# Covering a helical surface on a sigma-70 family factor: a walk through one minibinder design

The surface at issue lies toward the end of the target chain, where helices carry a mix of greasy and positively charged side chains. L136, Y137, Y139 and L140 form an oily strip, R121, R132, K133 and R150 place positive charge around it, and G141 and Y142 sit in a loop just beyond. The target is an RNA polymerase sigma factor of the sigma-70 family from [Clostridium] leptum, and the sequence shown may be only one domain of it. The structures and effects described here come from a structure prediction model, not from measurements, and may not reflect real binding.

Target sequence: MLNMNLLELLTHAQAHDEDAILYLFQKFKSLILKYAYILEYEDAKSELELFFLELILKMPLKNFGGKDSNFRILAYIKQSMQRHYIYLSKQKSNYQIHNLFLEELPTKEHSDSTESIIVIREFVQHQSPINRKIILYRYLGYSNAEIGNRFHLSRQSINRHIQKIKVDFINWQKQN

The binder is a 72-residue minibinder that meets this surface with its helices 1 and 3. In helix 1, the binder's L9, N12 and L16 rested on the target's L140, R13 reached the G141 and Y142 loop, and E17 and E20 paired with R150 and K133. In helix 3, F58, I59 and V62 covered the oily strip around L136, while Q61 and E63 addressed R121 and K133.

Starting binder sequence: DEEINRLVLAFNRQVLEAVEAGEIEDEEEFVRYVRERRPAELVVDSPGYRRMVEGLAFIWQVEFGGPFELPQ

Backbone model:
Amino acid sequence: MLNMNLLELLTHAQAHDEDAILYLFQKFKSLILKYAYILEYEDAKSELELFFLELILKMPLKNFGGKDSNFRILAYIKQSMQRHYIYLSKQKSNYQIHNLFLEELPTKEHSDSTESIIVIREFVQHQSPINRKIILYRYLGYSNAEIGNRFHLSRQSINRHIQKIKVDFINWQKQN
Amino acid sequence: DEEINRLVLAFNRQVLEAVEAGEIEDEEEFVRYVRERRPAELVVDSPGYRRMVEGLAFIWQVEFGGPFELPQ
């Protein structure tokens, strides 16, 4: 695959060739999925995919002509994706409580936030001790792996607990 | 502010770990621990201070089963 003409593919992609765009997505699919898995929040894949699309449509192709074109293009794309992954990773703490609760609420930016916190605290009080602790760790920015280490459970098991907590919260809101 | 948010999370984690280690066992110890160690950047009534207090209230609710109010 290193012998593919990536410069030609990118030229077609920037000219709105949908097949070239889809081919480039398929070629870098494993890289996108790797970073999405590490980030562990719901929209990570979509944000990485949006960034990748903008990257291939906007990268300055004239800089990549000539010798070793494919290799330099691959390096540029991989480095750009890594830098964006680092940016998203730094935002992770800001997303964890939002992903757990606030995306599932219709919210107004100002007046509803205090009422939402009160509802969340009341919901937490009715949760099992284990679930209360999981919610607290997520609120404080611990990863599913870090939470799992504390409970001697796998990351996957913690994720399953969190999904059940989300469903329980939605049902709690319907009764209130 | 990203720097303030990092300080809030780091301090709230520090308090939780102190509770889990048995260094904080009641409200008096909790308040004293916070007063002695609160980062100076989290000025009283600032948005960062308010976020810190929300996290501490969650810690108190989960670990000790009741509402928490920090005195001045």
């Amino acid at each position: 695959m290193l012998n593919m003409n990536l410069l030609e593919l990118l030229t077609h992609a920037q000219a709105h060739d949908e097949d070239a765009i889809l081919y480039l997505f398929q070629k870098f699919k494993s890289l996108i999925l790797k970073y999405a898995y590490i980030l562990e929040y719901e929209d990570a894949k979509s944000e990485l995919e949006l960034f990748f699309l903008e990257l291939i449509l906007k990268m300055p192709l004239k800089n990549f002509g000539g010798k070793d074109s494919n290799f330099r293009i691959l390096a540029y794309i991989k480095q750009s994706m890594q830098r964006h992954y680092i940016y998203l990773s730094k935002q992770k703490s800001n997303y964890q409580i939002h992903n757990l609760f606030l995306e599932e609420l219709p919210t107004k930016e100002h007046s509803d936030s205090t009422e939402s916190i009160i509802v969340i605290r009341e919901f937490v009080q009715h949760q099992s001790p284990i679930n209360r602790k999981i919610i607290l760790y997520r609120y404080l920015g611990y990863s599913n792996a870090e939470i799992g280490n504390r409970f001697h459970l796998s990351r996957q098991s913690i994720n399953r607990h969190i999904q059940k907590i989300k469903v329980d919260f939605i049902n709690w809101q319907k009764q209130n | 502010d990203e720097e303030i948010n990092r300080l809030v999370l780091a301090f709230n984690r520090q308090v939780l770990e102190a509770v889990e280690a048995g260094e904080i066992e009641d409200e008096e110890e909790f308040v004293r621990y916070v007063r002695e160690r609160r980062p100076a950047e989290l000025v009283v009534d600032s948005p960062g201070y308010r976020r810190m207090v929300e996290g501490l209230a969650f810690i108190w609710q989960v670990e000790f089963g009741g509402p928490f109010e920090l005195p001045q």

Each step below made two replacements in the best design so far.

## Helix 3 and the charge at K133

The first step combined E to I at position 63, in helix 3, with G to S at position 65, in the loop after it. The modelled interface deteriorated, and the starting design stayed the best so far. The binder's E63 had formed a salt bridge with the target's K133, whereas I63 only grazed that lysine. The binder's E20 lost its own salt bridge with K133 as the pose shifted, although F68 gained contact with the target's Q125. Residue 65 touched nothing steadily in either version. A likely reason is that an oily side chain cannot answer the charge of a lysine.

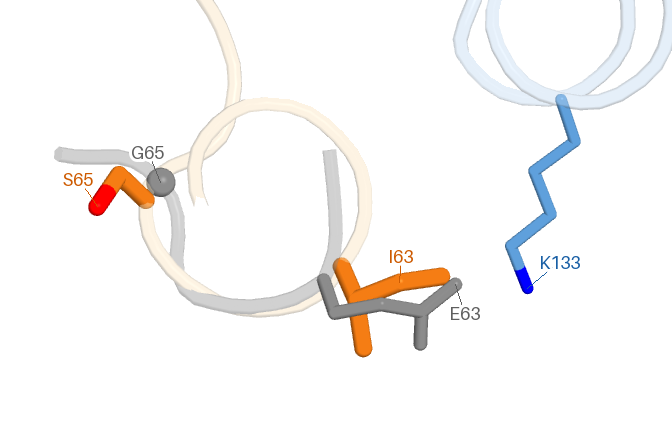
E to I at position 63 and G to S at position 65, with the old side chains in gray, the new ones in orange and the target's K133 in blue; the old binder is laid onto the new pose. Each close-up shows one of several predicted models, with close polar atoms joined by dashes; only those that persist from model to model count as bonds in the text.

The second step paired E to M at position 20, in helix 1, with E to V at position 54, in helix 3. The modelled interface deteriorated, and the starting design was kept. The binder's E20 had held K133 through a salt bridge and Y137 through a hydrogen bond; M20 did no more than brush Y137. Position 54 had been a marginal contact with the target's I117 and Y139, and V54 kept only a slight touch on Y139. The lost charge pairing at position 20 may explain much of the decline, but the two replacements were not separated.

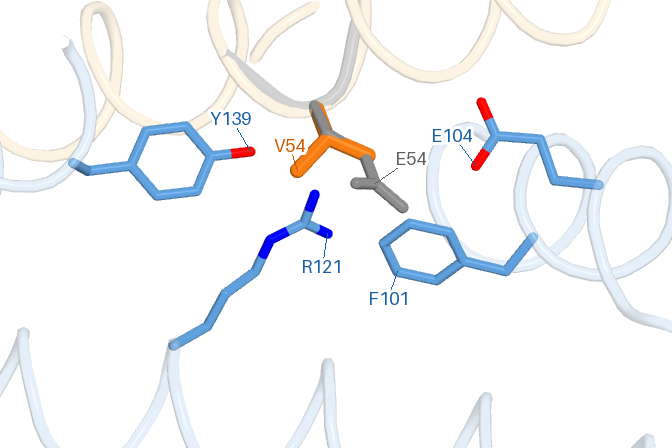
E to V at position 54, with the target's F101, E104, R121 and Y139; the old binder is laid onto the new pose.

The third step put K for R at position 51 and P for E at position 63, both in helix 3. The modelled interface deteriorated greatly, so the starting design remained the reference. R51 had made no steady contact, while E63 supplied the salt bridge to the target's K133. The model no longer settled on a trustworthy pose, so there are no new contacts to read. Proline tends to disrupt helices and carries no charge, which makes P63 the likelier source of trouble, though this is an inference.

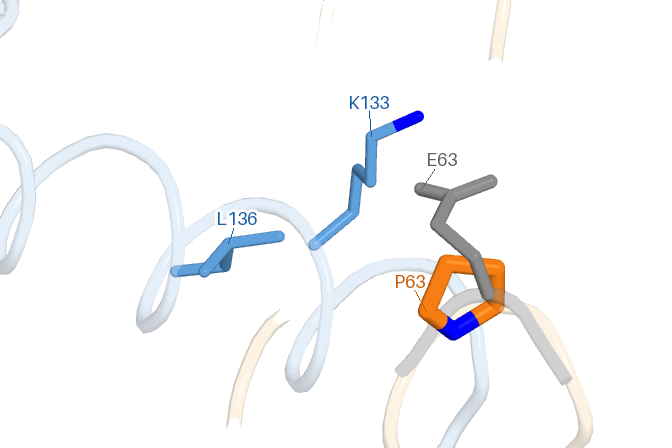
E to P at position 63, with the target's K133 and L136; the variant is laid onto the earlier design's pose.

## Helix 3 across R121 and L136

The fourth step changed A to D at position 57 and Q to W at position 61, neighbours on the same side of helix 3. The modelled interface deteriorated, and the starting design was retained. On paper the contacts looked richer: D57 formed a salt bridge with the target's R121, which A57 had only grazed, and W61 lay against R121, V124, Q125 and R132. But Q61's hydrogen bond to the backbone of R121 was gone, the pose shifted, and the binder's V62 lost its contact with R132. Perhaps the bulk of tryptophan displaced a fit that the smaller Q61 had allowed.

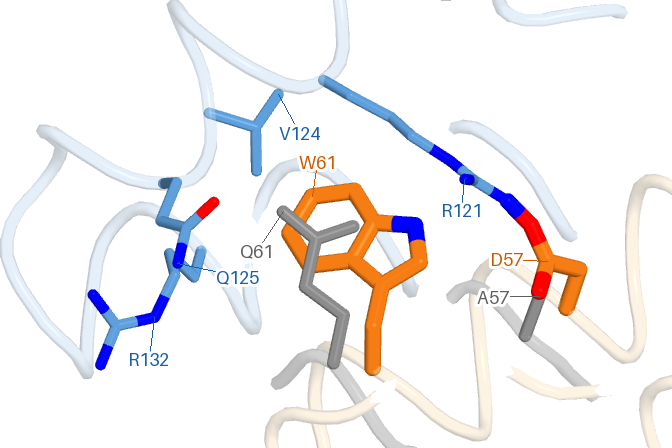
A to D at position 57 and Q to W at position 61, with the target's R121, V124, Q125 and R132.

The fifth step brought A to G at position 57 and F to N at position 58, again in helix 3. The modelled interface was essentially unchanged, and the starting design was still carried forward. The binder's F58 had covered the target's R121, L136 and Y139; N58 replaced that with a hydrogen bond to R121. G57 grazed R121 just as A57 had, and Q61 picked up contact with Q125. The new polar contacts may have offset the lost oily ones, so this step alone does not show that F58 is essential.

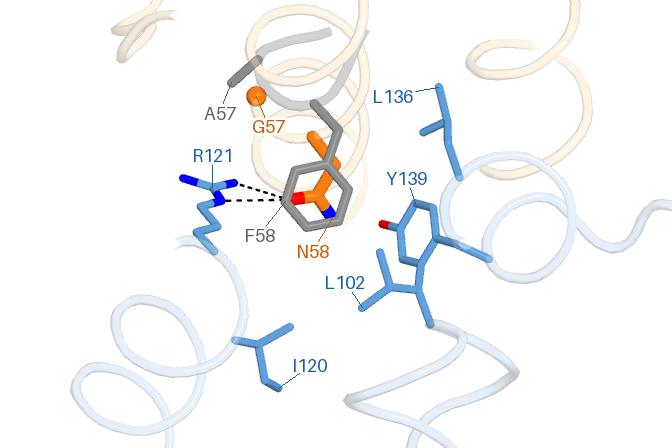
A to G at position 57 and F to N at position 58, with the target's L102, I120, R121, L136 and Y139.

## Helix 1 at the G141 and Y142 loop

The sixth step exchanged R for Y at position 13 and E for Q at position 17, both in helix 1. The modelled interface deteriorated greatly, leaving the starting design in place. The binder's R13 had hydrogen-bonded to the backbone of the target's L140 and G141 while lying against L140, G141 and Y142. E17 had hydrogen-bonded to Y142 and formed a salt bridge with R150. With Y13 and Q17 the model offered no reliable placement. Both replacements removed a charge, and glutamine cannot form a salt bridge with R150, but the step cannot say which loss mattered more.

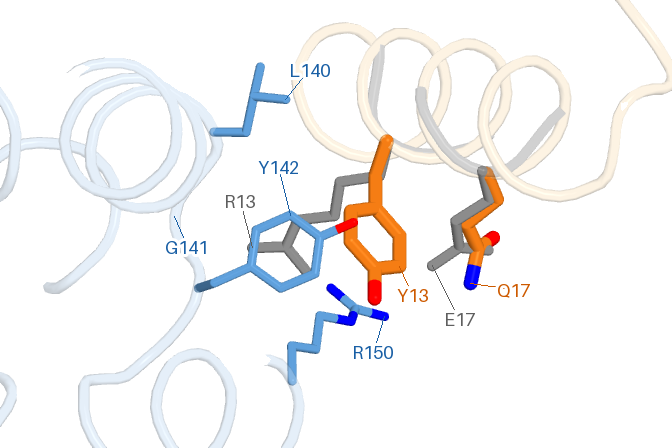
R to Y at position 13 and E to Q at position 17, with the target's L140, G141, Y142 and R150; the variant is laid onto the earlier design's pose.

The seventh step joined R to S at position 13, in helix 1, with Q to N at position 61, in helix 3. The modelled interface deteriorated greatly, and the starting design again went forward. The contacts at stake were R13's hold on the loop and Q61's hydrogen bond to the backbone of the target's R121. No dependable pose came out for S13 and N61. Both new side chains are shorter than the old ones, so they may simply have failed to reach, though neither was tested alone.

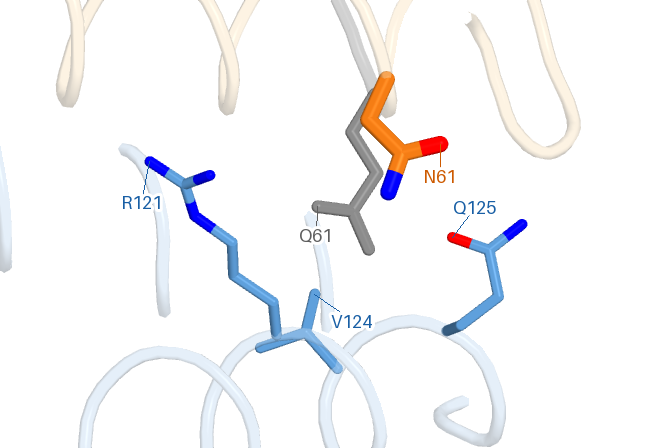
Q to N at position 61, with the target's R121, V124 and Q125; the variant is laid onto the earlier design's pose.

## K133 and L136 from both helices

The eighth step placed N for E at position 20, in helix 1, and V for F at position 58, in helix 3. The modelled interface deteriorated, and the starting design held its place. N20 kept the hydrogen bond to the target's Y137 but lost the salt bridge with K133, as expected for a neutral side chain. V58 still lay against L136 but no longer covered R121 or Y139. The pose shifted as well. Less charge at one position and less surface at the other could each have contributed.

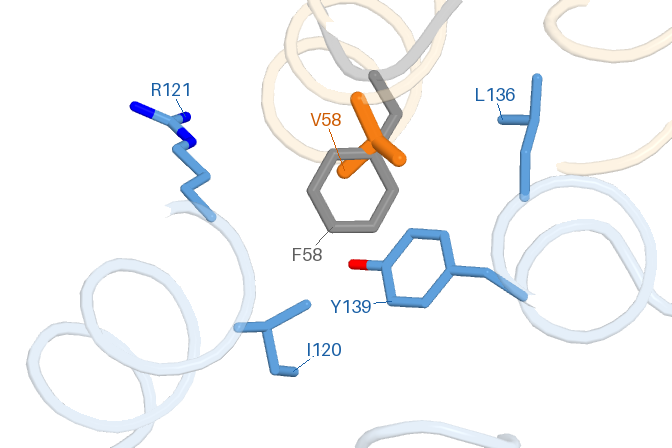
F to V at position 58, with the target's I120, R121, L136 and Y139.

## The start of helix 1 and L140

The ninth step set R for E at position 2 and R for L at position 9, both in helix 1. The modelled interface improved, and this variant became the best design so far. The binder's E2 had hydrogen-bonded to the target's Q91; R2 instead formed a salt bridge with E109. L9 had rested on L140, and R9 covered both L140 and G141. The pose shifted too. The new pairing of opposite charges at E109 may have helped, but the two replacements came together, so neither earns the credit.

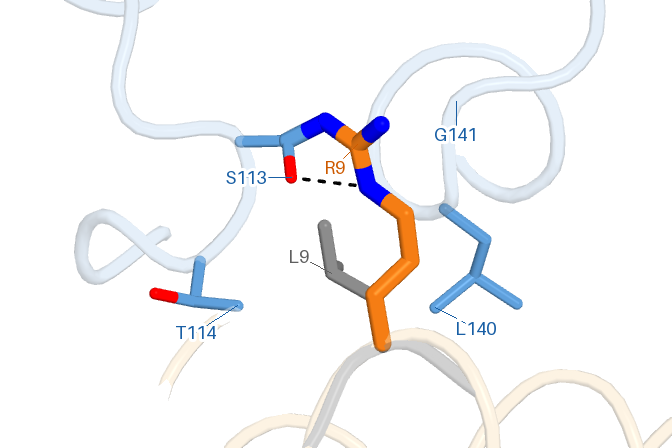
L to R at position 9, with the target's S113, T114, L140 and G141; the old binder is laid onto the new pose.

The tenth step returned R to L at position 9 and introduced P to D at position 67, in the loop after helix 3. The modelled interface was essentially unchanged, and the design with R2 and R9 was kept. L9 rested on the target's L140 but not on G141, and D67 just brushed R121, where P67 had made no steady contact. Elsewhere the binder's E20 lay against Y137 and Q61 hydrogen-bonded to R121, while R13 lost its hydrogen bond to the backbone of G141. These gains and losses may have roughly cancelled. The step leaves open whether R9 is really better than L9.

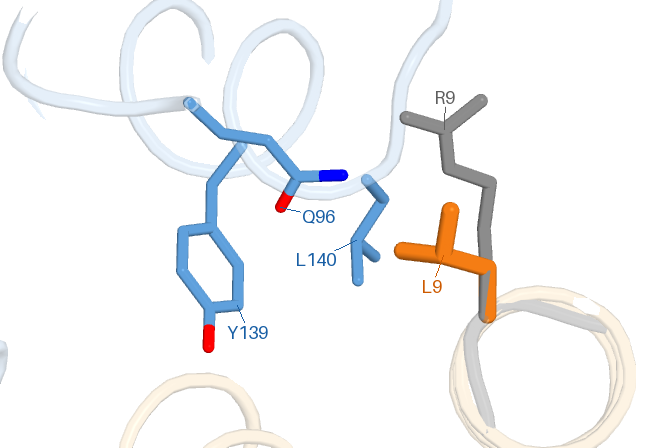
R to L at position 9, with the target's Q96, Y139 and L140; the old binder is laid onto the new pose.

## The end of helix 1 and R150

The eleventh step used F for E at position 20, in helix 1, together with P to D at position 67. The modelled interface improved, and this variant became the new best design so far. E20 had bridged to the target's K133 and hydrogen-bonded to Y137; F20 gave up both and lay against R150. Around it, the binder's R13 gained a salt bridge with E146, L16 reached Y142 and E54 settled on I117. In exchange, R9 left G141, N12 left L140, and R13 lost its hydrogen bond to the backbone of L140. An aromatic ring can pack well against an arginine, which may be part of the gain, but D67, lightly touching R121, changed at the same time.

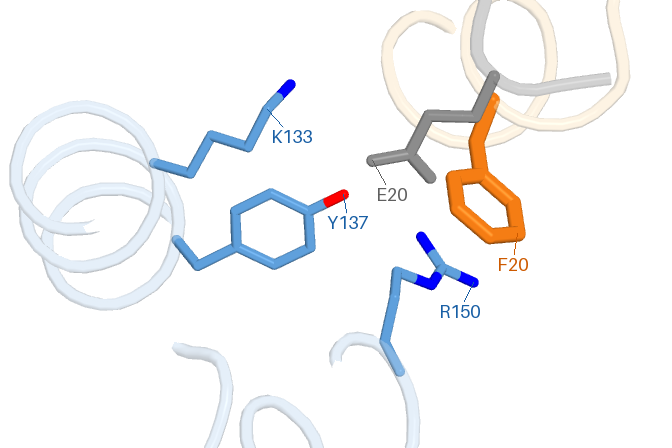
E to F at position 20, with the target's K133, Y137 and R150.

The twelfth step substituted M for E at position 17, in helix 1, and S for A at position 57, in helix 3. The modelled interface deteriorated greatly, and the design with F20 and D67 stayed the best so far. The binder's E17 had been hydrogen-bonded to the target's Y142 and salt-bridged to R150, while A57 only skimmed R121. No believable pose emerged. Methionine has no charge to offer R150, which probably weighed more than the small change at position 57.

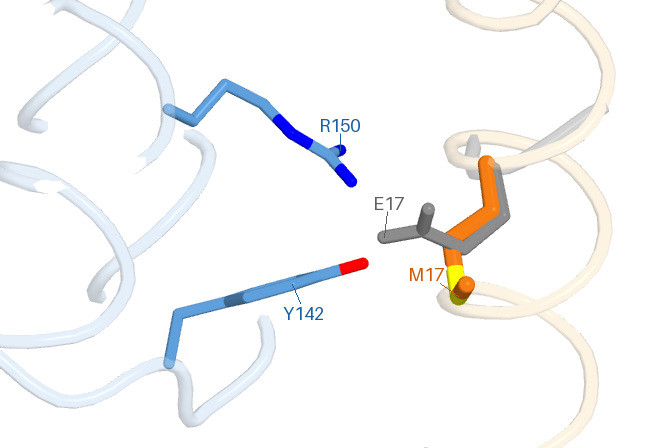
E to M at position 17, with the target's Y142 and R150; the variant is laid onto the earlier design's pose.

The thirteenth step wrote R for E at position 17 and M for F at position 20, one helix turn apart at most. The modelled interface deteriorated greatly, and the best design so far was again unchanged. Both old side chains met the target's R150, E17 by charge and F20 by contact. The model could not place the variant with any assurance. An arginine at position 17 would be expected to repel R150, though the loss of F20's ring may also have counted.

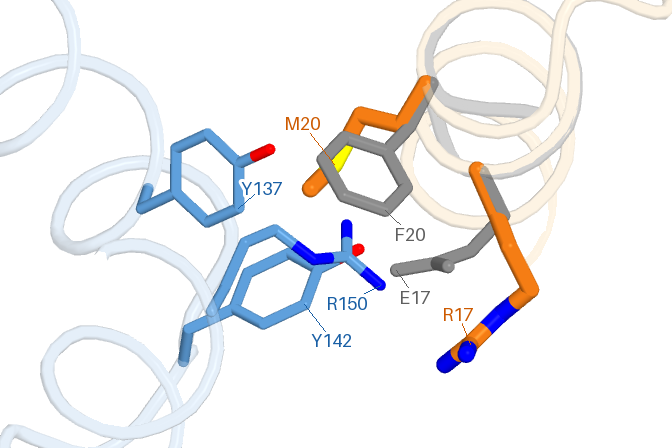
E to R at position 17 and F to M at position 20, with the target's Y137, Y142 and R150; the variant is laid onto the earlier design's pose.

## Helix 3 near I117, with a return to position 9

The fourteenth step tried E for R at position 51 and D for E at position 54, both in helix 3. The modelled interface improved, and this variant became the best design so far. Yet the contacts hardly moved: residue 51 touched nothing steadily before or after, D54 stayed against the target's I117 as E54 had, and the binder's F58 lost its contact with I135. The contacts do not explain the gain.

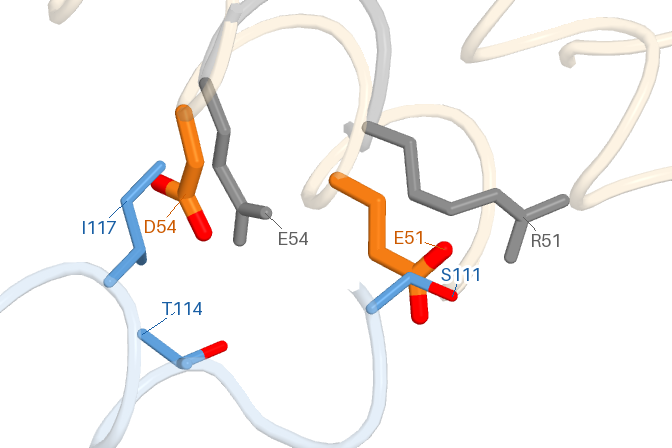
R to E at position 51 and E to D at position 54, with the target's S111, T114 and I117.

The fifteenth step swapped R for H at position 9, in helix 1, and E for V at position 63, in helix 3. The modelled interface deteriorated greatly, and the design with E51 and D54 was kept. R9 had rested on the target's L140, and E63 had held K133 by a salt bridge. No convincing pose was found for H9 and V63. Valine cannot pair with a lysine's charge, a plausible reason, though H9 may have contributed.

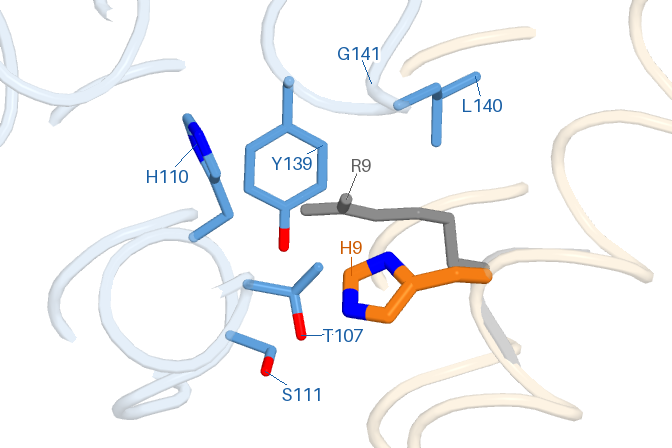
R to H at position 9, with the target's T107, H110, S111, Y139, L140 and G141; the variant is laid onto the earlier design's pose.

The sixteenth step installed M for G at position 55 and Y for F at position 58, both in helix 3. The modelled interface deteriorated greatly, so the best design so far was untouched. By now the binder's F58 covered the target's I117, I120, R121, V124, L136 and Y139. Y58 kept only V124 and L136, adding a hydrogen bond to the backbone of R132, while M55 lay against Y139. The pose shifted, and the binder's E17 lost its salt bridge with R150, R9 left L140 and L16 left L136. F20 turned to Y137 and Y142. The added bulk of M55 and the extra polar group of Y58 may both have disturbed the fit.

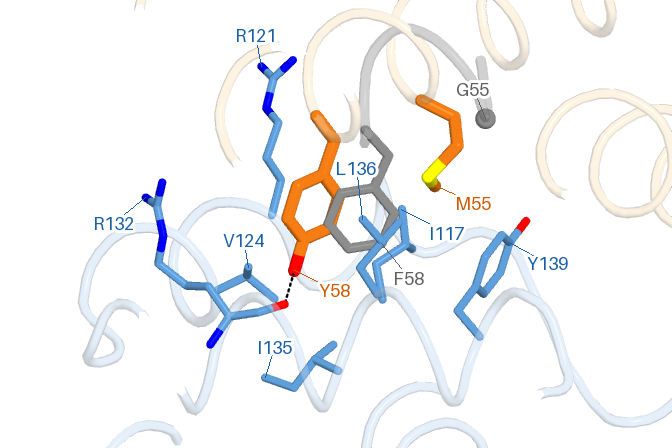
G to M at position 55 and F to Y at position 58, with the target's I117, R121, V124, R132, I135, L136 and Y139.

## Position 20 between K133 and R150

The seventeenth step reversed two earlier changes in helix 1, R to E at position 2 and F to E at position 20. The modelled interface deteriorated, and the best design so far did not change. E20 regained its salt bridge with the target's K133 and its hydrogen bond to Y137, but contact with R150 was lost. The binder's R13 lost its salt bridge with E146, and L16 lost Y142. Residue 2 made no steady contact in either version. The restored charge pairing apparently did not make up for what F20 had supported.

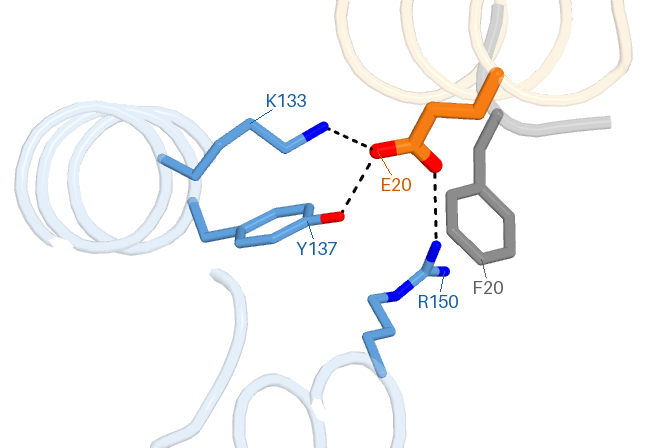
F to E at position 20, with the target's K133, Y137 and R150.

## The complete interface

The overall best was the design from the fourteenth step, with R2, R9, F20, E51, D54 and D67. Its modelled interface improved greatly over the start, and its predicted pose was a confident one.

Final binder sequence: DREINRLVRAFNRQVLEAVFAGEIEDEEEFVRYVRERRPAELVVDSPGYREMVDGLAFIWQVEFGGDFELPQ

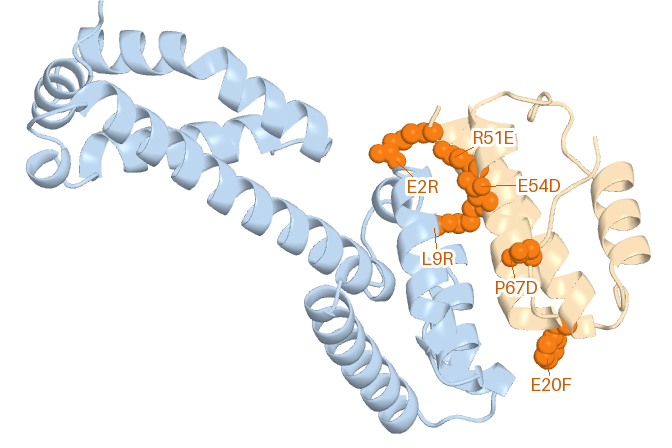
The whole final complex, with the target in pale blue, the binder in pale orange and the side chains that differ from the start as orange spheres.

## What this target wants from a binder

The predictions favor a binder with an oily centre and well-placed charges around it. In the final model, the binder's L16, F58 and I59 cover the target's L136 and its neighbours. L16 and I59 were never replaced, so their importance is inferred from contacts alone. At position 58 a large, purely oily ring looks suitable: V and Y came with losses, but N, alongside G57, left the prediction level.

The predictions favor an acid at position 17, facing the target's R150 and Y142. Q, M and R there all came with large losses, each beside a second change. An acid at position 63 suits K133, and I, P and V all accompanied declines. At position 13, a long, positively charged arginine serves the G141 and Y142 loop and can reach E146; Y and S fared badly in combination.

At position 20 the predictions favor phenylalanine against R150 over the acid that pairs with K133, and M and N also came with declines. Position 61 seems to want a side chain the size of Q near R121, since both the shorter N and the bulkier W accompanied losses. Position 9 accepts L or R against L140 with little to choose between them. The gain that came with E51 and D54 is best treated as an observation without a contact-based rule.

What to avoid, on these predictions, is removing the acids that face R150 and K133, putting proline into helix 3, or adding bulk to helix 3 merely to collect contacts. The fourth and sixteenth steps both gained new contacts while the modelled interface as a whole declined.